# Nanobody substitutions at a helical site on release factor A

The site on protein subunit release factor A from Chryseobacterium posed a mixed chemical problem: aromatic and aliphatic side chains lay among lysines, arginine and carboxylates. A nanobody had to cover nonpolar surface while offering partners to the charges it shielded from water.

Target sequence: MENKEELTNRLKNLLKRKEEFSILLENFNFQTKKEADQYIKNNQSKFDELKKITEEIREVKFLLMTPQEKNQYLEEQKKLKEKYSGN

Starting nanobody: QVQLVESGGGSVQAGGSLRLSCAASGSISDFDAMAWFRQAPGKGREGVAVINFGIPLYDAVKGRFTISQDNAKNTLYLQMNSLKPEDTAMYYCAAVYRANFNSVPLEPEEYDYWGQGTQVTVSS

Structure prediction before any mutation:
């Protein structure tokens, strides 16, 4: 189990890596969904990695939470899950 | 518990500019997507600008609106230039933690968190 210092360093490294990956993508303001979707498709591996990094950042932030923060987070996730299940 | 609060709306003459802000109570860098939507009277909510993983990807009114974010301030922005009467609408900030990453999320149902909206009125 990573301690608080190890988790904090891992978070810093993940945030730096996310920024480095984002720089590899050009900043376009496409006027149509089709063009924007094509850009995502053409860069799918980079967007897949950005999603993976973002998910890992959320996991590390959860592990760094106080018990109270974790309880609040878990209750919010339960409400979102119930919302989708009610569909 | 994420809260989104819009500000910066108001009345402006055609050709004018406004900057909308959306303050978030939590870290905005954690969302897969954030967006600005607008709703004119009698119409549905329309996506006008989207930012995915911090990357601006969509702007329905190219060259007039610019979406951006400031992670240090947990704030999303919409810079609105060369405003036209047809831009008159209630503007909403929206966010989602986990988006489908194969396409730009432009449907309101794809977003979990919403602000109360800020009114923009453009007179001729």
């Amino acid at each position: 189990m990573e301690n608080k210092e190890e988790l904090t360093n891992r978070l810093k490294n993940l945030l730096k890596r996310k920024e480095e990956f984002s720089i590899l993508l050009e900043n376009f303001n496409f006027q149509t969904k089709k063009e924007a979707d094509q850009y995502i498709k053409n860069n799918q591996s980079k967007f897949d990695e950005l999603k993976k990094i973002t998910e890992e950042i959320r996991e590390v932030k959860f592990l760094l939470m106080t018990p109270q923060e974790k309880n609040q987070y878990l209750e919010e996730q339960k409400k979102l899950k119930e919302k989708y299940s009610g569909n | 518990q994420v809260q989104l609060v819009e500000s910066g709306g108001g009345s402006v003459q055609a050709g004018g500019s406004l900057r909308l802000s959306c303050a978030a109570s939590g870290s905005i860098s954690d969302f897969d997507a954030m967006a600005w939507f607008r709703q004119a009277p009698g119409k549905g909510r329309e996506g006008v600008a989207v930012i995915n993983f911090g990357i601006p990807l969509y702007d329905a009114v190219k060259g007039r609106f610019t979406i951006s974010q400031d992670n240090a301030k947990n704030t999303l922005y919409l810079q609105m230039n060369s405003l036209k009467p047809e831009d008159t609408a209630m503007y909403y900030c929206a966010a989602v933690y986990r988006a489908n990453f194969n396409s730009v999320p432009l449907e309101p149902e794809e977003y979990d968190y919403w602000g109360q909206g800020t009114q923009v009125t453009v007179s001729s």

All complexes were modelled and all outcomes predicted; nothing was measured. Each mutant was compared with the template, the best design up to that point.

## 1. F53L, L57I, Y97R and P105E

In CDR2, binder F53 lay against target F47, L50, K51 and T54, while binder L57 touched target Y39, I40 and F47 and paired backbones with F30. In CDR3, Y97 contacted target R58, and P105 had no regular partner. The mutant ranked far worse. It could not be placed reliably on the target, leaving the cause unresolved.

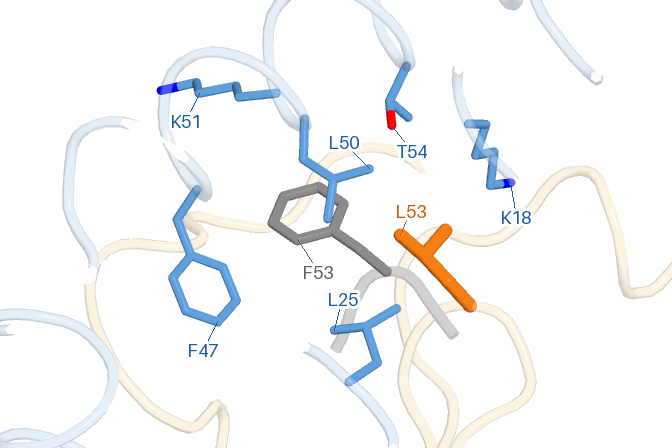
Binder F53L near target F47, L50, K51 and T54, with the old side chain gray, the new one orange and target residues blue. Throughout, dashed lines are the polar contacts of just the one model drawn; the discussion ignores those that don't recur across predictions.

## 2. D32F and F101Y

Binder D32 in CDR1 formed salt bridges with target K51 and R58, and binder F101 in CDR3 rested on target D48 and K51. Predicted affinity decreased sharply, and no dependable pose emerged. Removing a carboxylate beside basic residues was a plausible cause, although it was not tested alone.

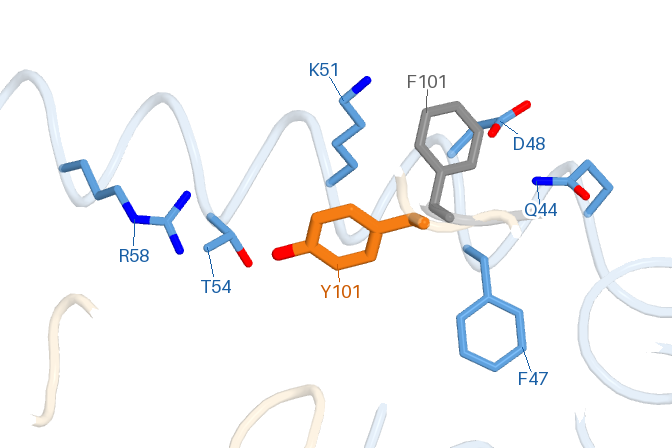
Binder F101Y beside target F47, D48 and K51.

## 3. D30Y and P56E

Binder D30 in CDR1 made a salt bridge to target K61 and a backbone hydrogen bond to R58; binder P56 in CDR2 touched target N27. The pair was predicted to be severely damaging. The binding geometry was uncertain, but tyrosine could not have preserved the charge pairing.

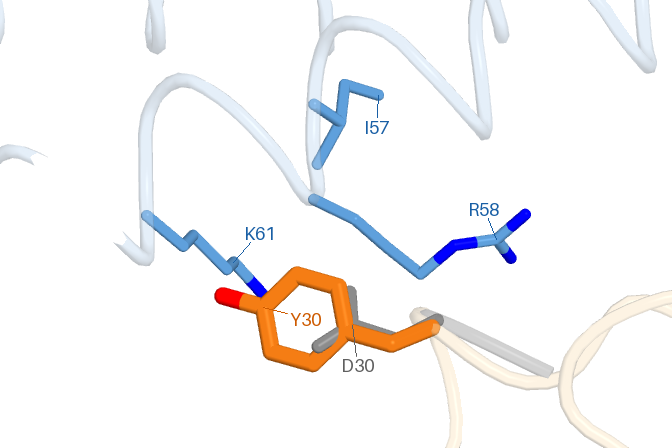
Binder D30Y, superimposed on the template's pose, near target R58 and K61.

## 4. N52L and P56R

Binder N52 in CDR2 had no consistent contact, and P56 lay against target N27. The modelled interface improved, and this mutant became the template. Binder L52 reached target F47, while R56 added a hydrogen bond to target N27. Either nonpolar burial or the new polar contact may have helped.

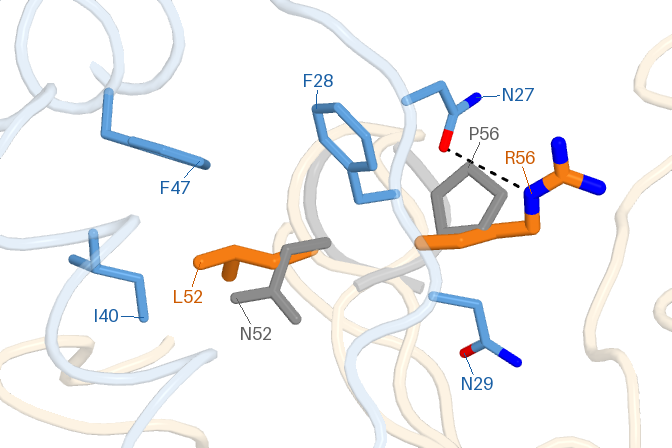
Binder P56R and N52L with target N27, F28 and F47.

## 5. S27G and Y58H

Binder S27 in CDR1 grazed target K61, and binder Y58 in CDR2 covered target T32 and K33. Predicted affinity decreased. Glycine kept no regular contact, histidine only brushed target F30 and Q31, and binder L52 and F53 lost target F47. The smaller, more polar ring may have supported CDR2 less well, though glycine could also have loosened CDR1.

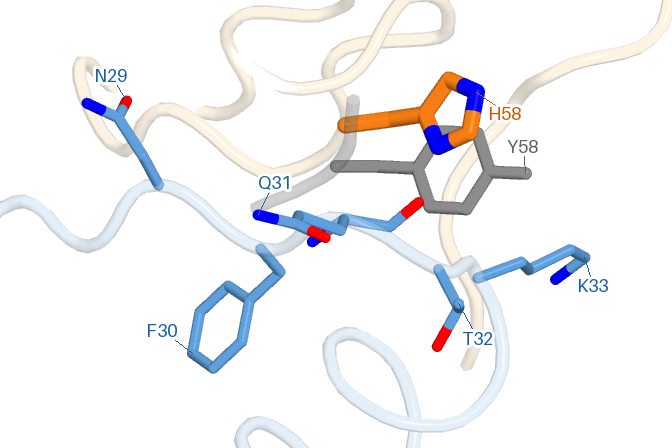
Binder Y58H beside target F30, Q31, T32 and K33.

## 6. D30E and V104W

Binder D30 paired with target K61, while V104 in CDR3 touched target A36 and made a backbone hydrogen bond to D37. The modelled interface deteriorated greatly. Binder E30 retained its charge but lost the salt bridge; W104 spread over target F30, K33 and A36 without the D37 bond. Both larger side chains may have disturbed polar contacts that depended on precise spacing.

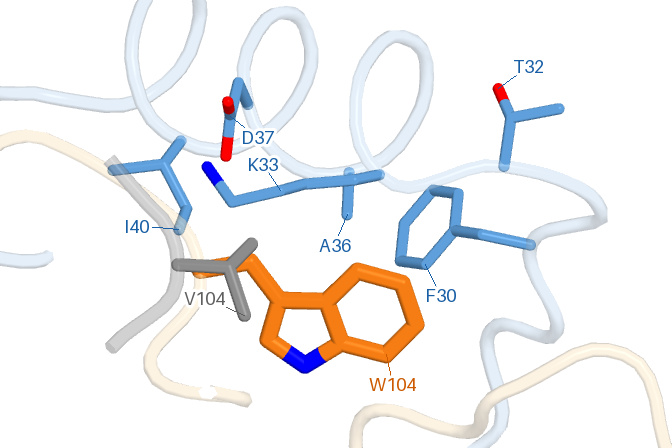
Binder V104W among target F30, K33, A36 and D37.

## 7. D30N, F53L, G54I and F101V

Binder D30 engaged target R58 and K61, and binder F53 and F101 both touched target F47 and K51. G54 in CDR2 had no stable partner. This combination ranked far worse and gave no trustworthy pose. Loss of charge, aromatic surface or glycine's backbone freedom could each have contributed.

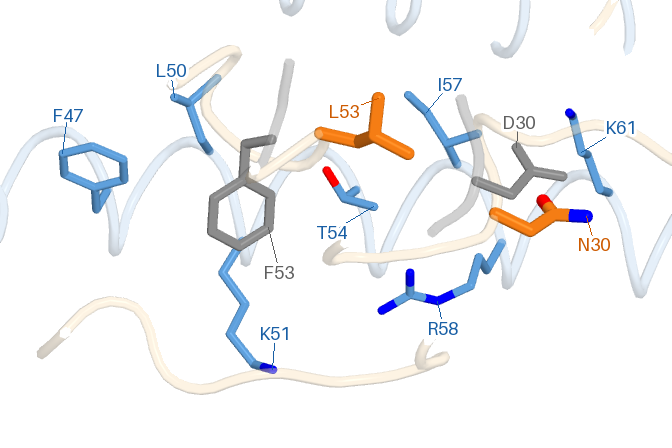
Binder D30N and F53L, superimposed on the template's pose, with target F47, K51, R58 and K61.

## 8. L57W and F101L

Binder L57 sat against target Y39, I40 and F47 and bonded to the F30 backbone; binder F101 touched target F47 and K51. The substitutions were predicted to be damaging. Tryptophan met target F30 and A36 instead, without the backbone bond, and leucine kept only K51. Reduced coverage of the hydrophobic patch around target F47 was a possible reason.

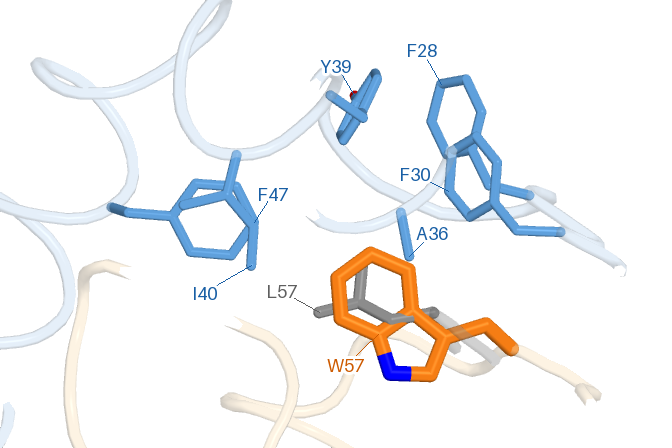
Binder L57W near target F30, A36, Y39, I40 and F47.

## 9. F31W and L57Q

Binder F31 in CDR1 made marginal contact with target R58, whereas L57 occupied the hydrophobic patch. The mutant ranked worse. Binder W31 remained peripheral, and Q57 only skimmed target F28. A polar amide probably replaced leucine poorly on that surface, although the substitutions were not separated.

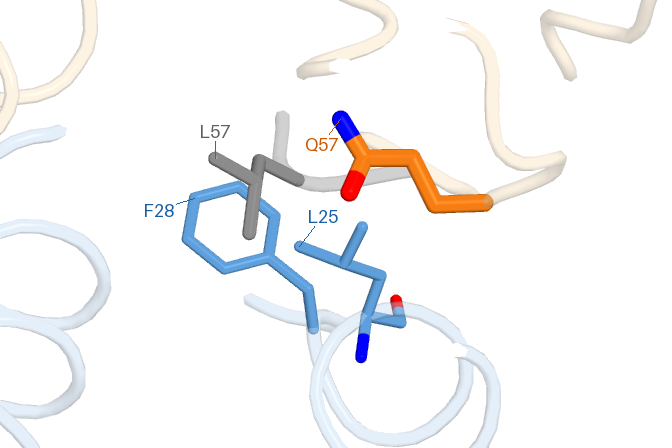
Binder L57Q near target L25 and F28, with the template superimposed on the new pose.

## 10. I55G, L57I, F101Y and S103T

In CDR2, I55 touched target L25 and F47, and L57 covered the hydrophobic patch. In CDR3, F101 met target F47 and K51, and S103 met target D37. Predicted affinity increased, and all four substitutions were carried forward.

Binder G55 made only light contacts, and I57 moved to target F28 and A36. Binder Y101 gained a backbone hydrogen bond to target Q44, and T103 hydrogen-bonded to target K33 and D37. These bonds, or a more flexible CDR2, may have outweighed the lost packing. L57I and F101Y had each appeared in poorly ranked mutants, so a group's result could not be assigned to every member.

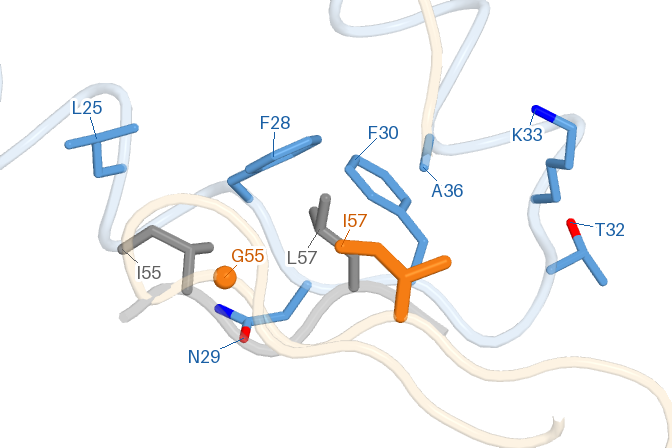
Binder L57I and I55G near target L25, F28 and A36, with the previous template superimposed on the new pose.

## 11. R56L and R98N

Binder R56 hydrogen-bonded along target F28, N29 and F30. R98 in CDR3 formed a salt bridge with target E55 but lay near the positive target R58. The mutant ranked better and became the template.

The pose shifted: binder L56 settled against target F30, Y39, I40 and F47, N98 hydrogen-bonded to target R58, and binder D32 regained its salt bridge to target K51. Relief of repulsion and renewed hydrophobic coverage were both plausible contributors.

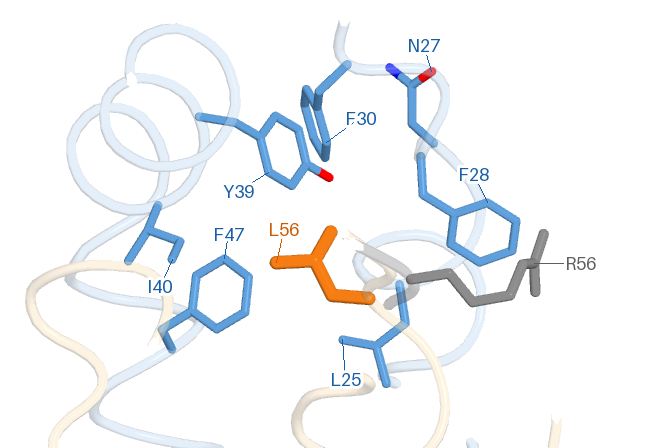
Binder R56L among target F30, Y39, I40 and F47, with the previous template superimposed on the new pose.

## 12. F53Y and N98D

Binder F53 nestled among target L25, F47, L50, K51 and T54, and N98 bonded to target R58. Predicted affinity decreased steeply. Binder Y53 kept these neighbours except K51; D98 paired with target K51 but approached the negative E55. Burying a hydroxyl or bringing carboxylates together may have been costly.

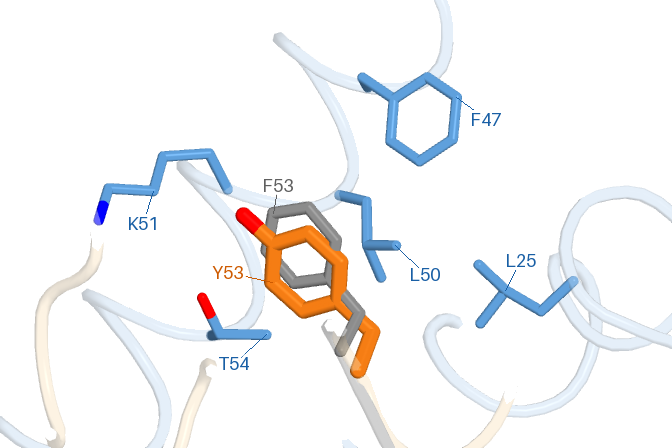
Binder F53Y surrounded by target L25, F47, L50 and T54.

## 13. L56R and E110D

Binder L56 covered the hydrophobic patch, while E110 in CDR3 had no persistent contact. The pair was predicted to be tolerated, without gain, and the template was retained. Binder R56 recovered backbone bonds to target F28, N29 and F30, and D110 remained unengaged. Position 56 apparently allowed alternative binding modes, indirectly suggesting that R98N drove the gain in mutant 11.

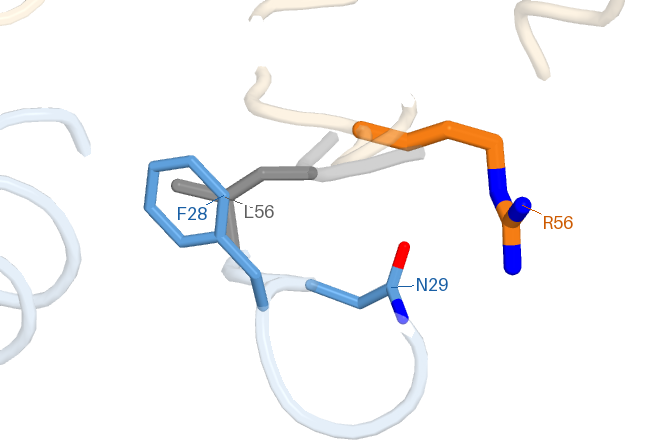
Binder L56R beside target F28 and N29, with the template superimposed on the new pose.

## 14. G55S and Y101W

Binder G55 grazed target L25; Y101 lay against target F47, D48 and K51 and hydrogen-bonded to D48. The modelled interface deteriorated severely. Binder S55 bonded to the target L25 backbone, while W101 reached target L50 and T54 but lost D48. Binder L56 also lost target I40. The bulkier ring may have displaced its neighbours, or serine may have constrained CDR2.

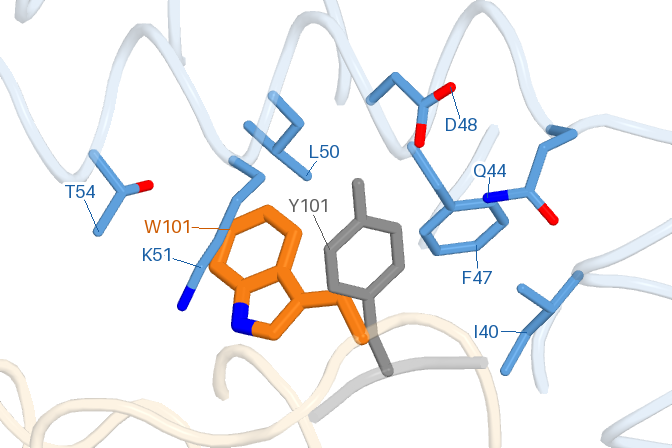
Binder Y101W near target F47, D48, L50, K51 and T54.

## 15. S29A and Y113H

Binder S29 in CDR1 lightly touched target K18 and K61. Y113 in CDR3 hydrogen-bonded to target Q77 and rested on L80. Predicted affinity was essentially unchanged, and neither substitution was kept. Binder A29 made a backbone hydrogen bond to target K18, while H113 scarcely reached target L80. Either these edge contacts mattered little or the changes offset each other.

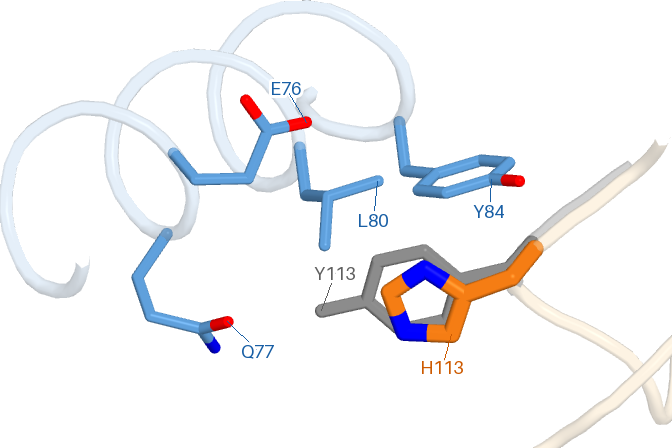
Binder Y113H near target E76, Q77, L80 and Y84.

## 16. Y58F and A99P

Binder Y58 covered target T32 and K33 and bonded to the K33 backbone; A99 in CDR3 made a backbone hydrogen bond to target K51. The mutant ranked about level with the template, which was retained. Both bonds disappeared and P99 only brushed target K51, but binder F58 preserved the ring contacts, suggesting that the hydroxyl was dispensable.

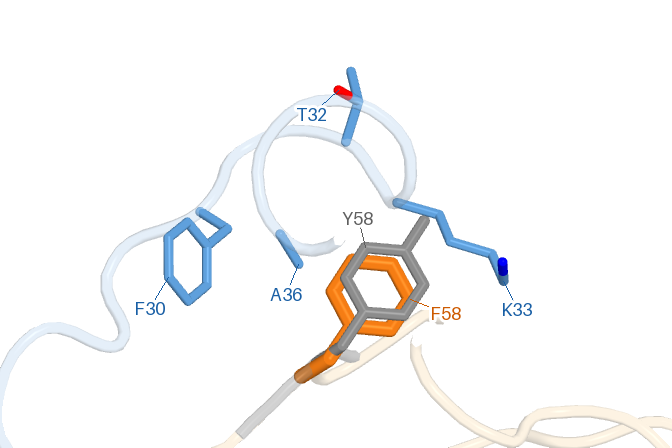
Binder Y58F beside target T32 and K33.

## The final design and what the predictions favored

Mutant 11 was the best design, ranking far above the start with a confidently predicted interface. It carried N52L, I55G, P56L, L57I, R98N, F101Y and S103T.

Final nanobody: QVQLVESGGGSVQAGGSLRLSCAASGSISDFDAMAWFRQAPGKGREGVAVILFGGLIYDAVKGRFTISQDNAKNTLYLQMNSLKPEDTAMYYCAAVYNANYNTVPLEPEEYDYWGQGTQVTVSS

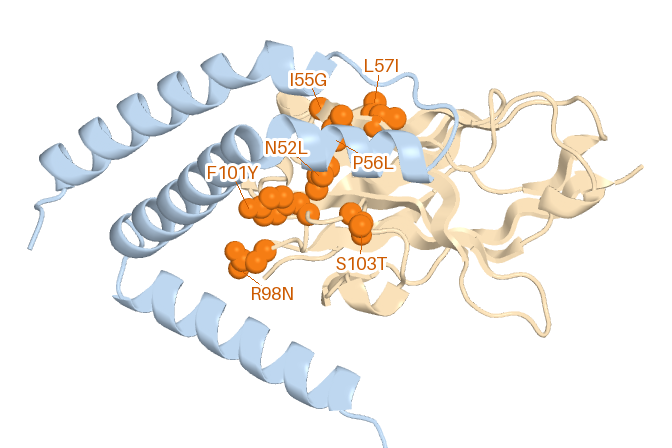
The final complex, with the target pale blue, the binder pale orange and side chains differing from the start as orange spheres.

The predictions favored a nonpolar centre around target F47, covered by binder F53, L56 and Y101, although arginine at 56 served comparably through backbone bonds. Around it, they favored short carboxylates at binder 30 and 32 facing target K61, K51 and R58, and a neutral amide at binder 98, where either charge met a like charge. An aromatic ring such as tyrosine or phenylalanine at binder 58, with compact T103 and V104, suited the target stretch from T32 to D37.

Because substitutions always came in groups, the warnings remained tentative. The predictions disfavored mutants that replaced binder D30, D32 or F53, put histidine at 58 or glutamine at 57, shrank 101 to an aliphatic residue, or introduced tryptophan at 57, 101 or 104.